# Binding an exposed strand with a nanobody

An exposed strand poses a double chemical problem: its backbone offers hydrogen bonds that demand precise alignment, while its side chains mix oily and polar surfaces that a partner must also accommodate. Here the site lies on the molybdopterin synthase sulfur carrier subunit from a Euryarchaeota archaeon, and the binder is a nanobody (VHH). Every structure and effect on binding described here comes from computation, not experiment.

Target sequence: MAEQNARVSVSVVAFGPLKDEIAQNQIVILDNNSTIEHLIRILKIEKWLDQGLTVALNGNRCELSSMLEDGDEVALLPPVSGG

Starting nanobody: QVQLQESGGGLVQAGGSLRLSCAASGGTSSIEFMAWFRQAPGKAREFAAGILVSRPLTDYEDSVKGRFTISRDNAKNTMYLQMNSLKPEDTAVYYCAATRKGEVITSTAEETYAYWGKGTQVTVSS

Predicted complex (target, then binder):
Amino acid sequence: MAEQNARVSVSVVAFGPLKDEIAQNQIVILDNNSTIEHLIRILKIEKWLDQGLTVALNGNRCELSSMLEDGDEVALLPPVSGG
Amino acid sequence: QVQLQESGGGLVQAGGSLRLSCAASGGTSSIEFMAWFRQAPGKAREFAAGILVSRPLTDYEDSVKGRFTISRDNAKNTMYLQMNSLKPEDTAVYYCAATRKGEVITSTAEETYAYWGKGTQVTVSS
């Protein structure tokens, strides 16, 4: 049997033009076994994936399949190209 | 049923301080995250500060960082908002809000909060 349904609380920081769509800072609480991709969908910013969104997990670039752990810090870095 | 009761609002001069309280009662074991939202005249209600129930993880809207401090007394099921260096733009009705366990929560999105207080007026005069 898997572990109890632990909750994962993560801090999210949005940079650049993302701040026009989501809060610059927020806390997101998710079910255990949630990934970066799940977080992106919850924040409703999937379209930025097509535009080259970079995600840093605890300061390191990560894959969309990366698992979230309680206390993780997620930075959302849109592409540097203007506009 | 979870019930939230705010207190501590009032009239204060710019530069002054107020401390808001939000007492939670009822099925409080179902609460996971608590927050203060505020609604200035003619504006949408917006997130001001929030705190995780299980540990002291906090989040603040940029305009209040360094001036407002959120805290919680777990024994009393009470959340506090210490507001220092108040400005006229802090004038608003302040609402206590809480989430239900088991739901996905985004701290700044008011639609993720299941329980709301009636609000307490804070008025900052120049």
């Amino acid at each position: 049997m898997a572990e109890q349904n632990a909750r994962v609380s993560v801090s999210v920081v949005a940079f650049g033009p993302l701040k026009d769509e989501i809060a610059q800072n927020q806390i997101v609480i998710l079910d255990n076994n949630s990934t970066i991709e799940h977080l992106i969908r919850i924040l409703k910013i999937e379209k930025w994936l097509d535009q080259g969104l970079t995600v840093a997990l605890n300061g390191n670039r990560c894959e969309l399949s990366s698992m979230l752990e309680d206390g993780d810090e997620v930075a959302l870095l849109p592409p540097v190209s203007g506009g | 049923q979870v019930q939230l009761q705010e207190s501590g609002g009032g009239l204060v001069q710019a530069g002054g301080s107020l401390r808001l309280s939000c007492a939670a009662s009822g099925g409080t074991s179902s609460i996971e995250f608590m927050a203060w939202f505020r609604q200035a005249p003619g504006k949408a209600r917006e997130f001001a500060a929030g705190i995780l129930v299980s540990r002291p993880l906090t989040d603040y809207e940029d305009s209040v960082k360094g001036r407002f401090t959120i805290s919680r007394d777990n024994a009393k099921n009470t959340m506090y908002l210490q507001m220092n260096s108040l400005k006229p733009e802090d004038t608003a009705v302040y609402y206590c809000a809480a989430t239900r366990k088991g739901e996905v929560i985004t701290s700044t999105a008011e639609e993720t909060y299941a329980y709301w207080g009636k609000g307490t007026q804070v008025t900052v005069s120049s």

Numbering is sequential along each chain, with no antibody scheme applied. In the starting model, Ile105 and Ser107 of the binder's CDR3 loop pair backbone to backbone with target Ile29 and Ile27. Binder Phe33, Leu57 and Asp59 also rest against target Ile27, while binder Glu32 and Arg55 form salt bridges with target Arg7 and Asp70, respectively. Each candidate is made from, and compared with, the best design so far.

## Candidate 1: T106I

Is the T106I variant predicted to bind the target more strongly?

Result: No, it is predicted to bind far more weakly. Binder Thr106 lies against target Val28, but isoleucine leaves no reliable binding arrangement. The larger, wholly nonpolar side chain may not fit beside the paired backbones.

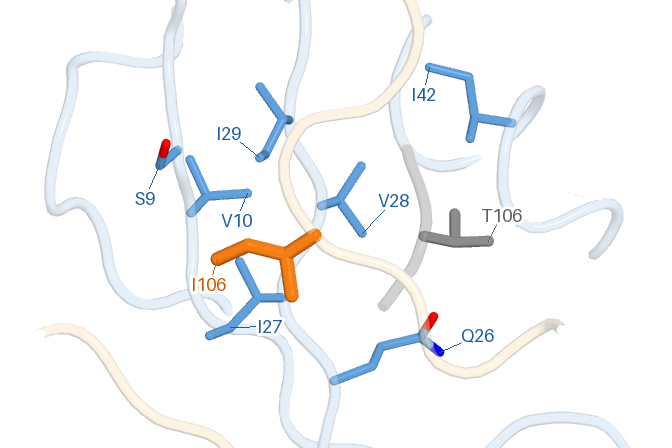
T106I laid onto the earlier pose, with the old side chain gray, the new one orange, and target residues including Ile27, Val28 and Ile29 blue. Throughout, dashed lines are the polar contacts of just the one model drawn; a bond that most other predictions lack is treated as absent in the text.

## Candidate 2: L52V, E103G, S107D

Are L52V, E103G and S107D together favourable or unfavourable for binding?

Result: Unfavourable, by prediction. Binder Val52 gains contact with target Ile27, and positions 103 and 107 keep their hydrogen bonds. Target Gln26 now meets binder Asp107 but loses Thr108. A charge beside the paired strand may be costly, though no mutation is isolated.

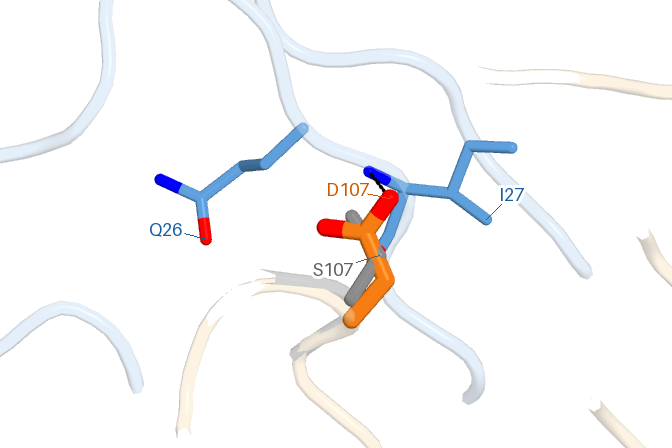
S107D with target Gln26 and Ile27.

## Candidate 3: F33Y, R55G, T108S

Is binding lost with F33Y, R55G and T108S?

Result: Yes, predicted binding declines. Binder Tyr33 still covers target Ile27 and Ile29, but Gly55 gives up the salt bridge to target Asp70. Binder Ser108 trades packing for a hydrogen bond to target Gln26. Either loss could contribute.

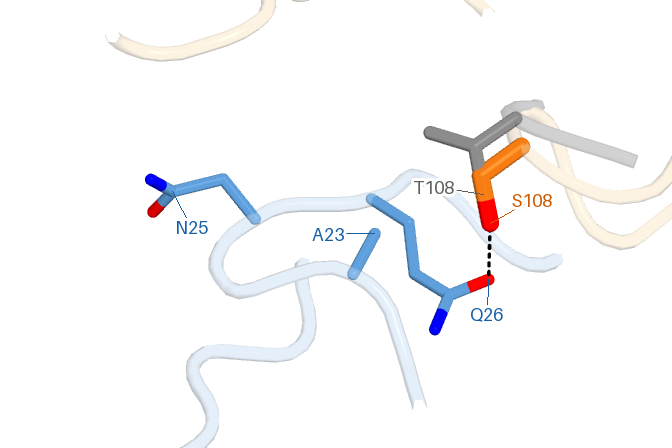
T108S with target Ala23, Asn25 and Gln26.

## Candidate 4: T108M

Before T108M goes on the order sheet, does it hurt binding?

Result: Yes, modelled binding suffers. Methionine touches target Ala23 and Gln26 just as threonine does, so the contacts do not explain the drop. A long, flexible, nonpolar chain may suit this partly polar spot poorly.

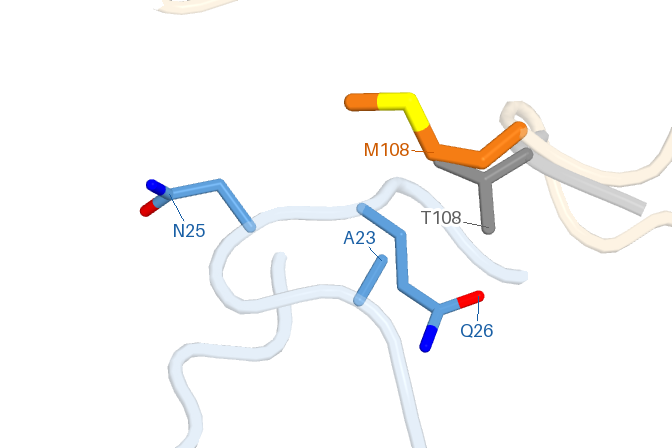
T108M with target Ala23, Asn25 and Gln26.

## Candidate 5: D59G, V104G, I105L

Are D59G, V104G and I105L likely to harm binding?

Result: Yes, they are predicted to be harmful. The glycines remove the packing of binder Asp59 against target Gln26 and Ile27, and of binder Val104 against target Ile42. Leu105 preserves the binder's contacts with target Ile29, so the missing side chains are plausible causes.

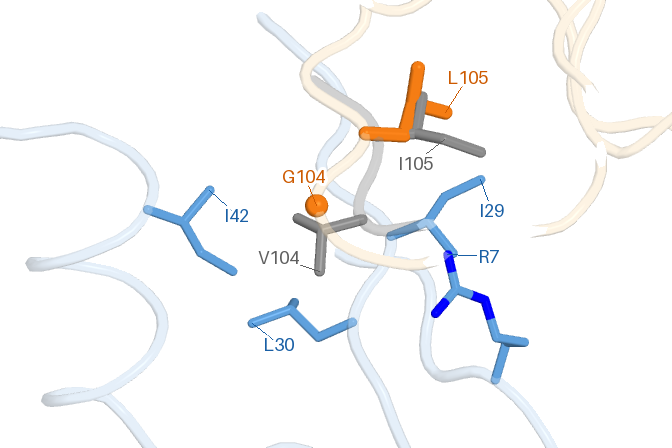
I105L and V104G with target Arg7, Ile29, Leu30 and Ile42.

## Candidate 6: I105E

Is the I105E variant predicted to bind more strongly?

Result: No, it is predicted to bind more weakly. Glutamate keeps the backbone pairing and packing with target Ile29 and adds a salt bridge to target Arg7. That bridge probably fails to repay the cost of drawing a charge out of water beside an oily side chain.

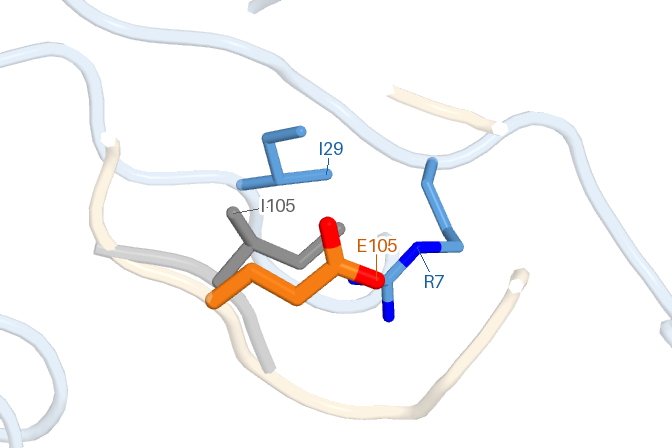
I105E with target Arg7 and Ile29.

## Candidate 7: V104N

Is V104N favourable or unfavourable for binding?

Result: Neither; it looks neutral in the model. Asparagine rests on target Ile42 as valine does, suggesting that this contact does not require a hydrophobic partner. The binder keeps Val104.

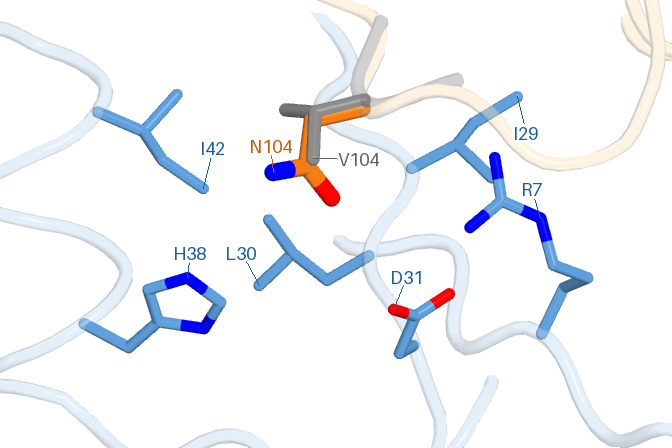
V104N with target Leu30, His38 and Ile42.

## Candidate 8: T108S

Is binding lost with T108S alone?

Result: Yes, computed binding declines. Serine hydrogen-bonds to target Gln26 but gives up threonine's packing against target Ala23 and Gln26. The missing methyl group seems to matter, and may partly explain candidate 3.

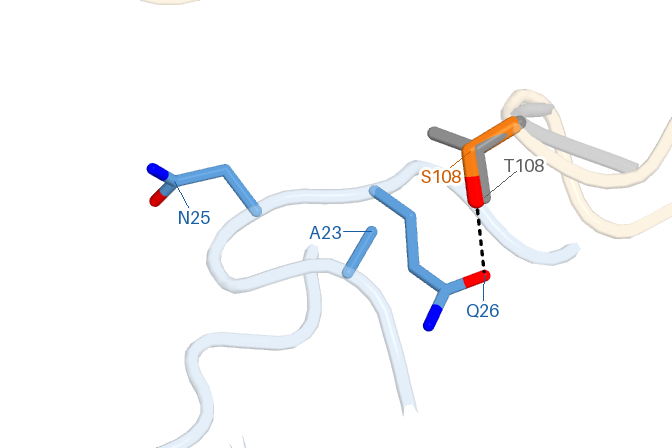
T108S beside target Ala23, Asn25 and Gln26.

## Candidate 9: G102K

Before G102K is ordered, does it hurt binding?

Result: No, it is predicted to help. Binder Gly102 only grazes target Arg7, whereas Lys102 hydrogen-bonds to it through the binder's backbone. Binder Leu52 also gains packing against target Ile29. Replacing flexible glycine may steady the loop, so the benefit need not come from lysine's charge. G102K is carried forward.

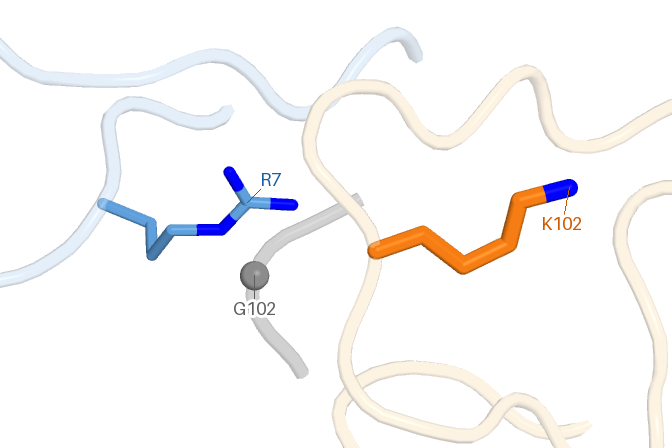
G102K with target Arg7.

## Candidate 10: E103R, I105L, S107Y

Are E103R, I105L and S107Y likely to harm binding?

Result: Yes, the prediction is that they do. The binder shifts and the strand pairing slips: target Ile29 now pairs with binder position 103 instead of 105, and target Ile27 with 105 instead of 107. Binder Tyr107 lies along target Asn25 to Ile27, while binder Phe33 and Leu52 lose target Ile29. The new register seems to fit less well.

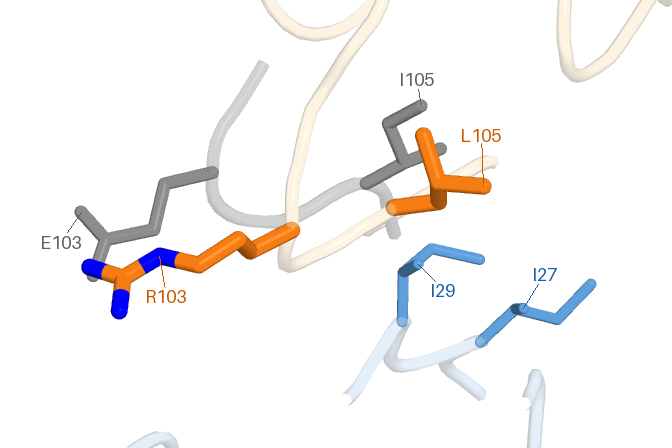
E103R and I105L with target Ile27 and Ile29, the old binder laid onto the new pose.

## Candidate 11: T108N

Is the T108N variant predicted to bind more strongly?

Result: No, predicted binding is comparable. Asparagine retains the contacts with target Ala23 and Gln26, perhaps because it resembles threonine in size and polarity. The best design so far is unchanged.

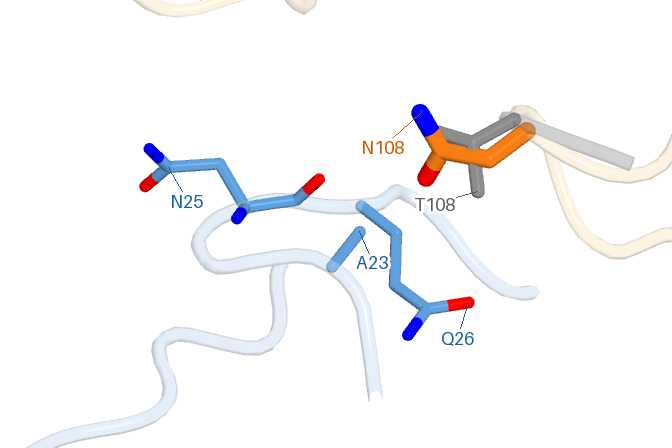
T108N with target Ala23, Asn25 and Gln26.

## Candidate 12: D59Y

Is D59Y favourable or unfavourable for binding?

Result: Strongly unfavourable in the model. Binder Asp59, in CDR2, sits against target Asn25, Gln26 and Ile27. With tyrosine the binder cannot be placed with confidence, possibly because the ring needs more room than the strand allows.

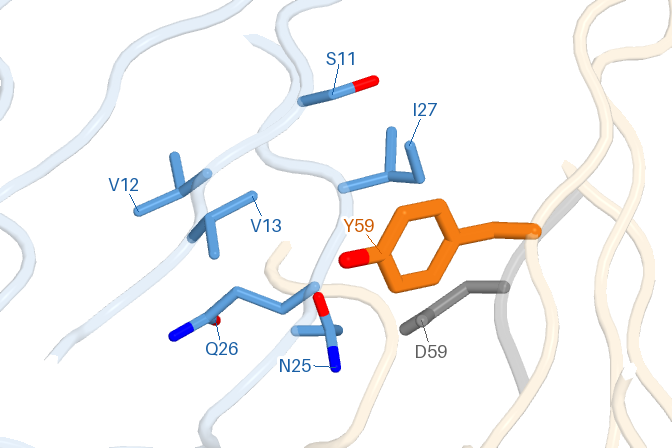
D59Y with target Ser11, Asn25, Gln26 and Ile27.

## Candidate 13: T108L

Is binding lost with T108L?

Result: Yes, predicted binding falls steeply. Threonine fits against target Ala23 and Gln26, whereas leucine yields no dependable complex. Since similarly shaped asparagine is tolerated, polarity probably matters here alongside size.

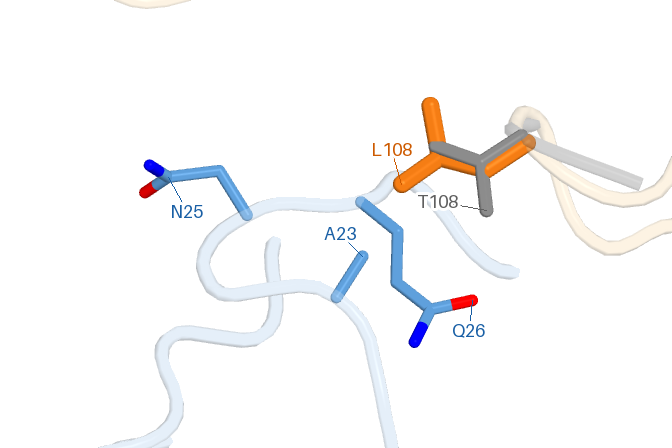
T108L with target Ala23, Asn25 and Gln26.

## Candidate 14: L57I

Before L57I joins the order, does it hurt binding?

Result: Yes, modelled binding suffers greatly. Binder Leu57 presses against target Ile27, but isoleucine only brushes target Ile27 and Ser9. Binder Asp59 also loses target Asn25. The two isomers are similarly oily, so the position of the branch is the likely difficulty.

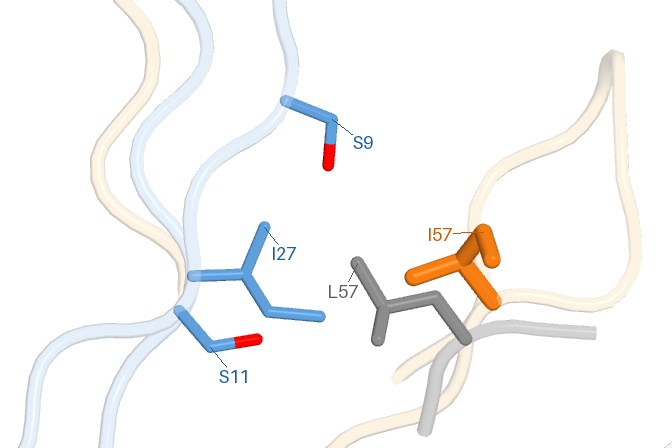
L57I with target Ser9, Ser11 and Ile27.

## Candidate 15: L52R

Is L52R likely to harm binding?

Result: Yes, it is expected to be harmful. Arginine keeps leucine's contacts with target Ser9 and Ile29, adding a hydrogen bond to that serine and a salt bridge to target Asp70. These gains do not explain the decline; partly burying a charge near target Arg7 might.

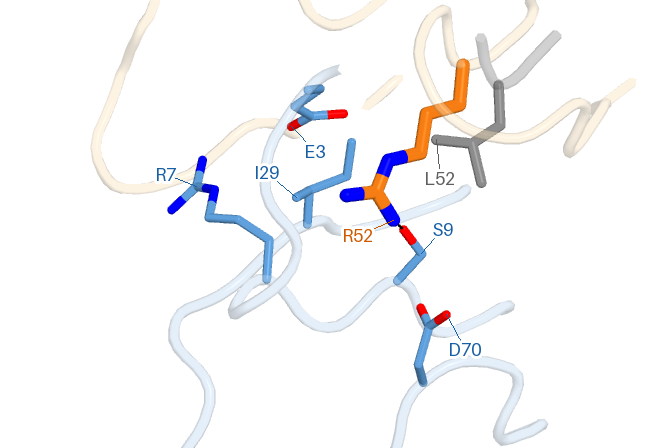
L52R with target Arg7, Ser9, Ile29 and Asp70.

## Candidate 16: E103P

Is the E103P variant predicted to bind more strongly?

Result: Yes, stronger binding is predicted. Both residues hydrogen-bond to target Arg7 through their backbone, so no new contact accounts for the gain. Proline's ring may hold CDR3 near its bound shape. E103P is carried forward with G102K.

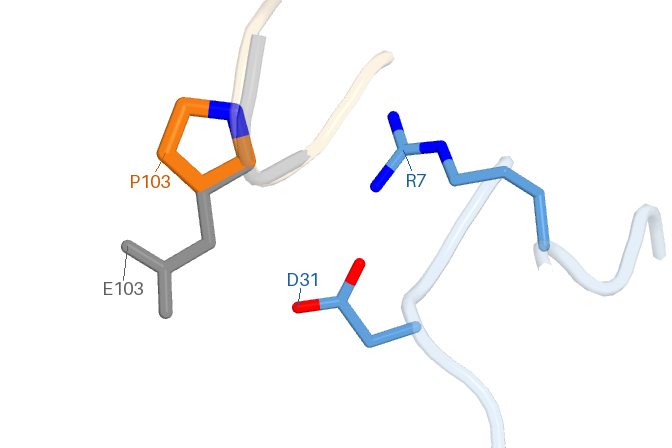
E103P with target Arg7 and Asp31.

## Candidate 17: R55Q, V104Y, T108N

Are R55Q, V104Y and T108N together favourable or unfavourable for binding?

Result: Favourable, by prediction. Binder Gln55 exchanges the salt bridge to target Asp70 for packing against target Ala6 and Arg7, plus a hydrogen bond to the latter's backbone. Binder Tyr104 keeps target Ile42 but loses valine's contact with target Leu30. Binder Asn108 leaves target Ala23 and hydrogen-bonds to the backbone of target Asn25 and Ile27.

The binder also shifts: its Leu52 and Leu57 reach target Arg7, and its framework Phe47 meets target Ile27 as binder Phe33 and Leu57 leave it. Amides suit exposed backbone, which may explain the gain. However, T108N alone is neutral in candidate 11, and no single mutation can take the credit. All three are carried forward.

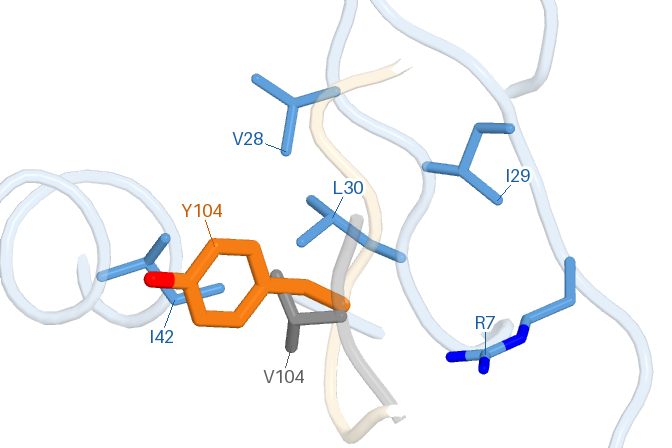
V104Y with target Ile29, Leu30 and Ile42.

## Candidate 18: L57F, T106D, S107P

Is binding lost with L57F, T106D and S107P?

Result: Yes, computed binding declines sharply, and no trustworthy pose emerges. Proline lacks the backbone NH and hydroxyl that binder Ser107 can offer target Ile27. Phenylalanine may crowd leucine's place by target Arg7 to Ser9, and aspartate adds charge where threonine meets target Gln26. Any of these could be responsible.

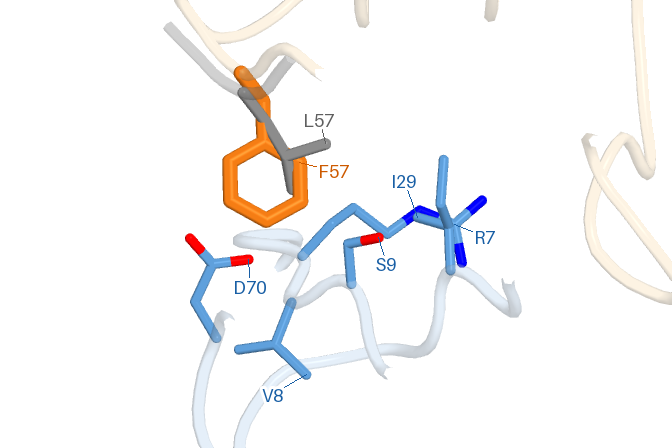
L57F laid onto the earlier pose, with target Arg7, Val8, Ser9 and Ile29.

## Candidate 19: L57E

Before L57E goes on the order sheet, does it hurt binding?

Result: Yes, predicted binding suffers severely. Binder Leu57 nestles against target Arg7, Val8, Ser9 and Ile29, while glutamate gives no convincing placement. Despite the nearby arginine, this patch seems to need nonpolar packing more than an opposite charge.

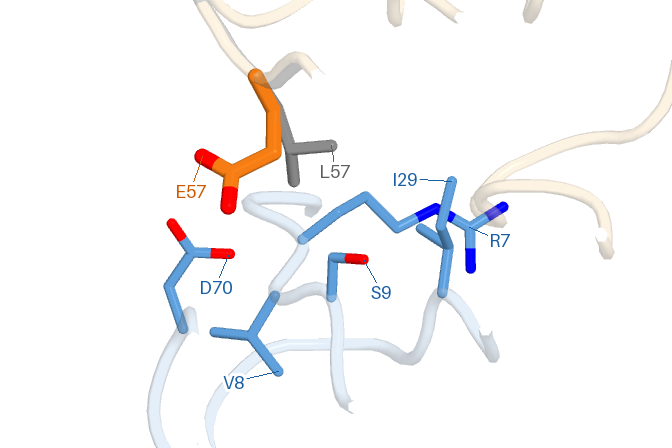
L57E laid onto the earlier pose, with target Arg7, Val8, Ser9 and Ile29.

## What this target wants from a binder

The best design overall is candidate 17, which carries R55Q, G102K, E103P, V104Y and T108N. It is predicted to bind far better than the start, with a confidently modelled interface.

Final sequence: QVQLQESGGGLVQAGGSLRLSCAASGGTSSIEFMAWFRQAPGKAREFAAGILVSQPLTDYEDSVKGRFTISRDNAKNTMYLQMNSLKPEDTAVYYCAATRKKPYITSNAEETYAYWGKGTQVTVSS

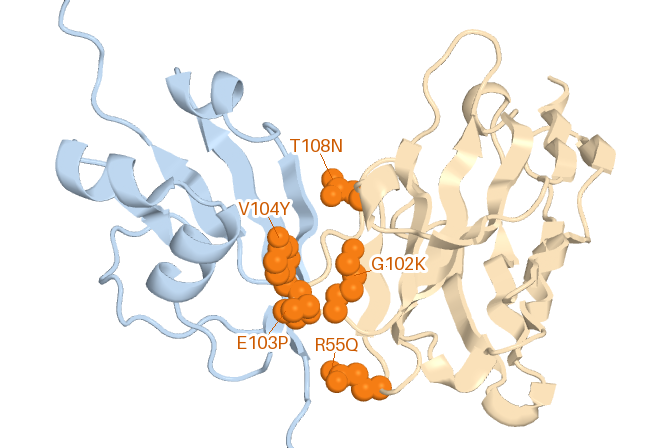
The final complex, with the target pale blue, the binder pale orange and side chains that differ from the start as orange spheres.

The predictions favour a CDR3 that pairs in register with the target strand, with binder Ile105 opposite target Ile29, binder Ser107 opposite target Ile27, and a small, polar Thr106 between them. They favour binder Lys102 and Pro103, which probably steady the backbone facing target Arg7. Binder position 108 does best with a compact polar residue, threonine or asparagine, while position 104 accepts varied side chains against target Ile42.

In the binder's CDR2, the predictions favour leucines at 52 and 57 and the short Asp59, with Gln55 supported only in combination. Binder Glu32, Phe33 and Phe47 complete the interface at target Arg7, Ile29 and Ile27, respectively.

The predictions argue against isoleucine at binder position 106, an aromatic ring at 59, altered branching or negative charge at 57, and serine or larger nonpolar residues at 108. They also discourage trading oily side chains for salt bridges: at binder positions 52 and 105 the bridge forms, yet predicted binding weakens.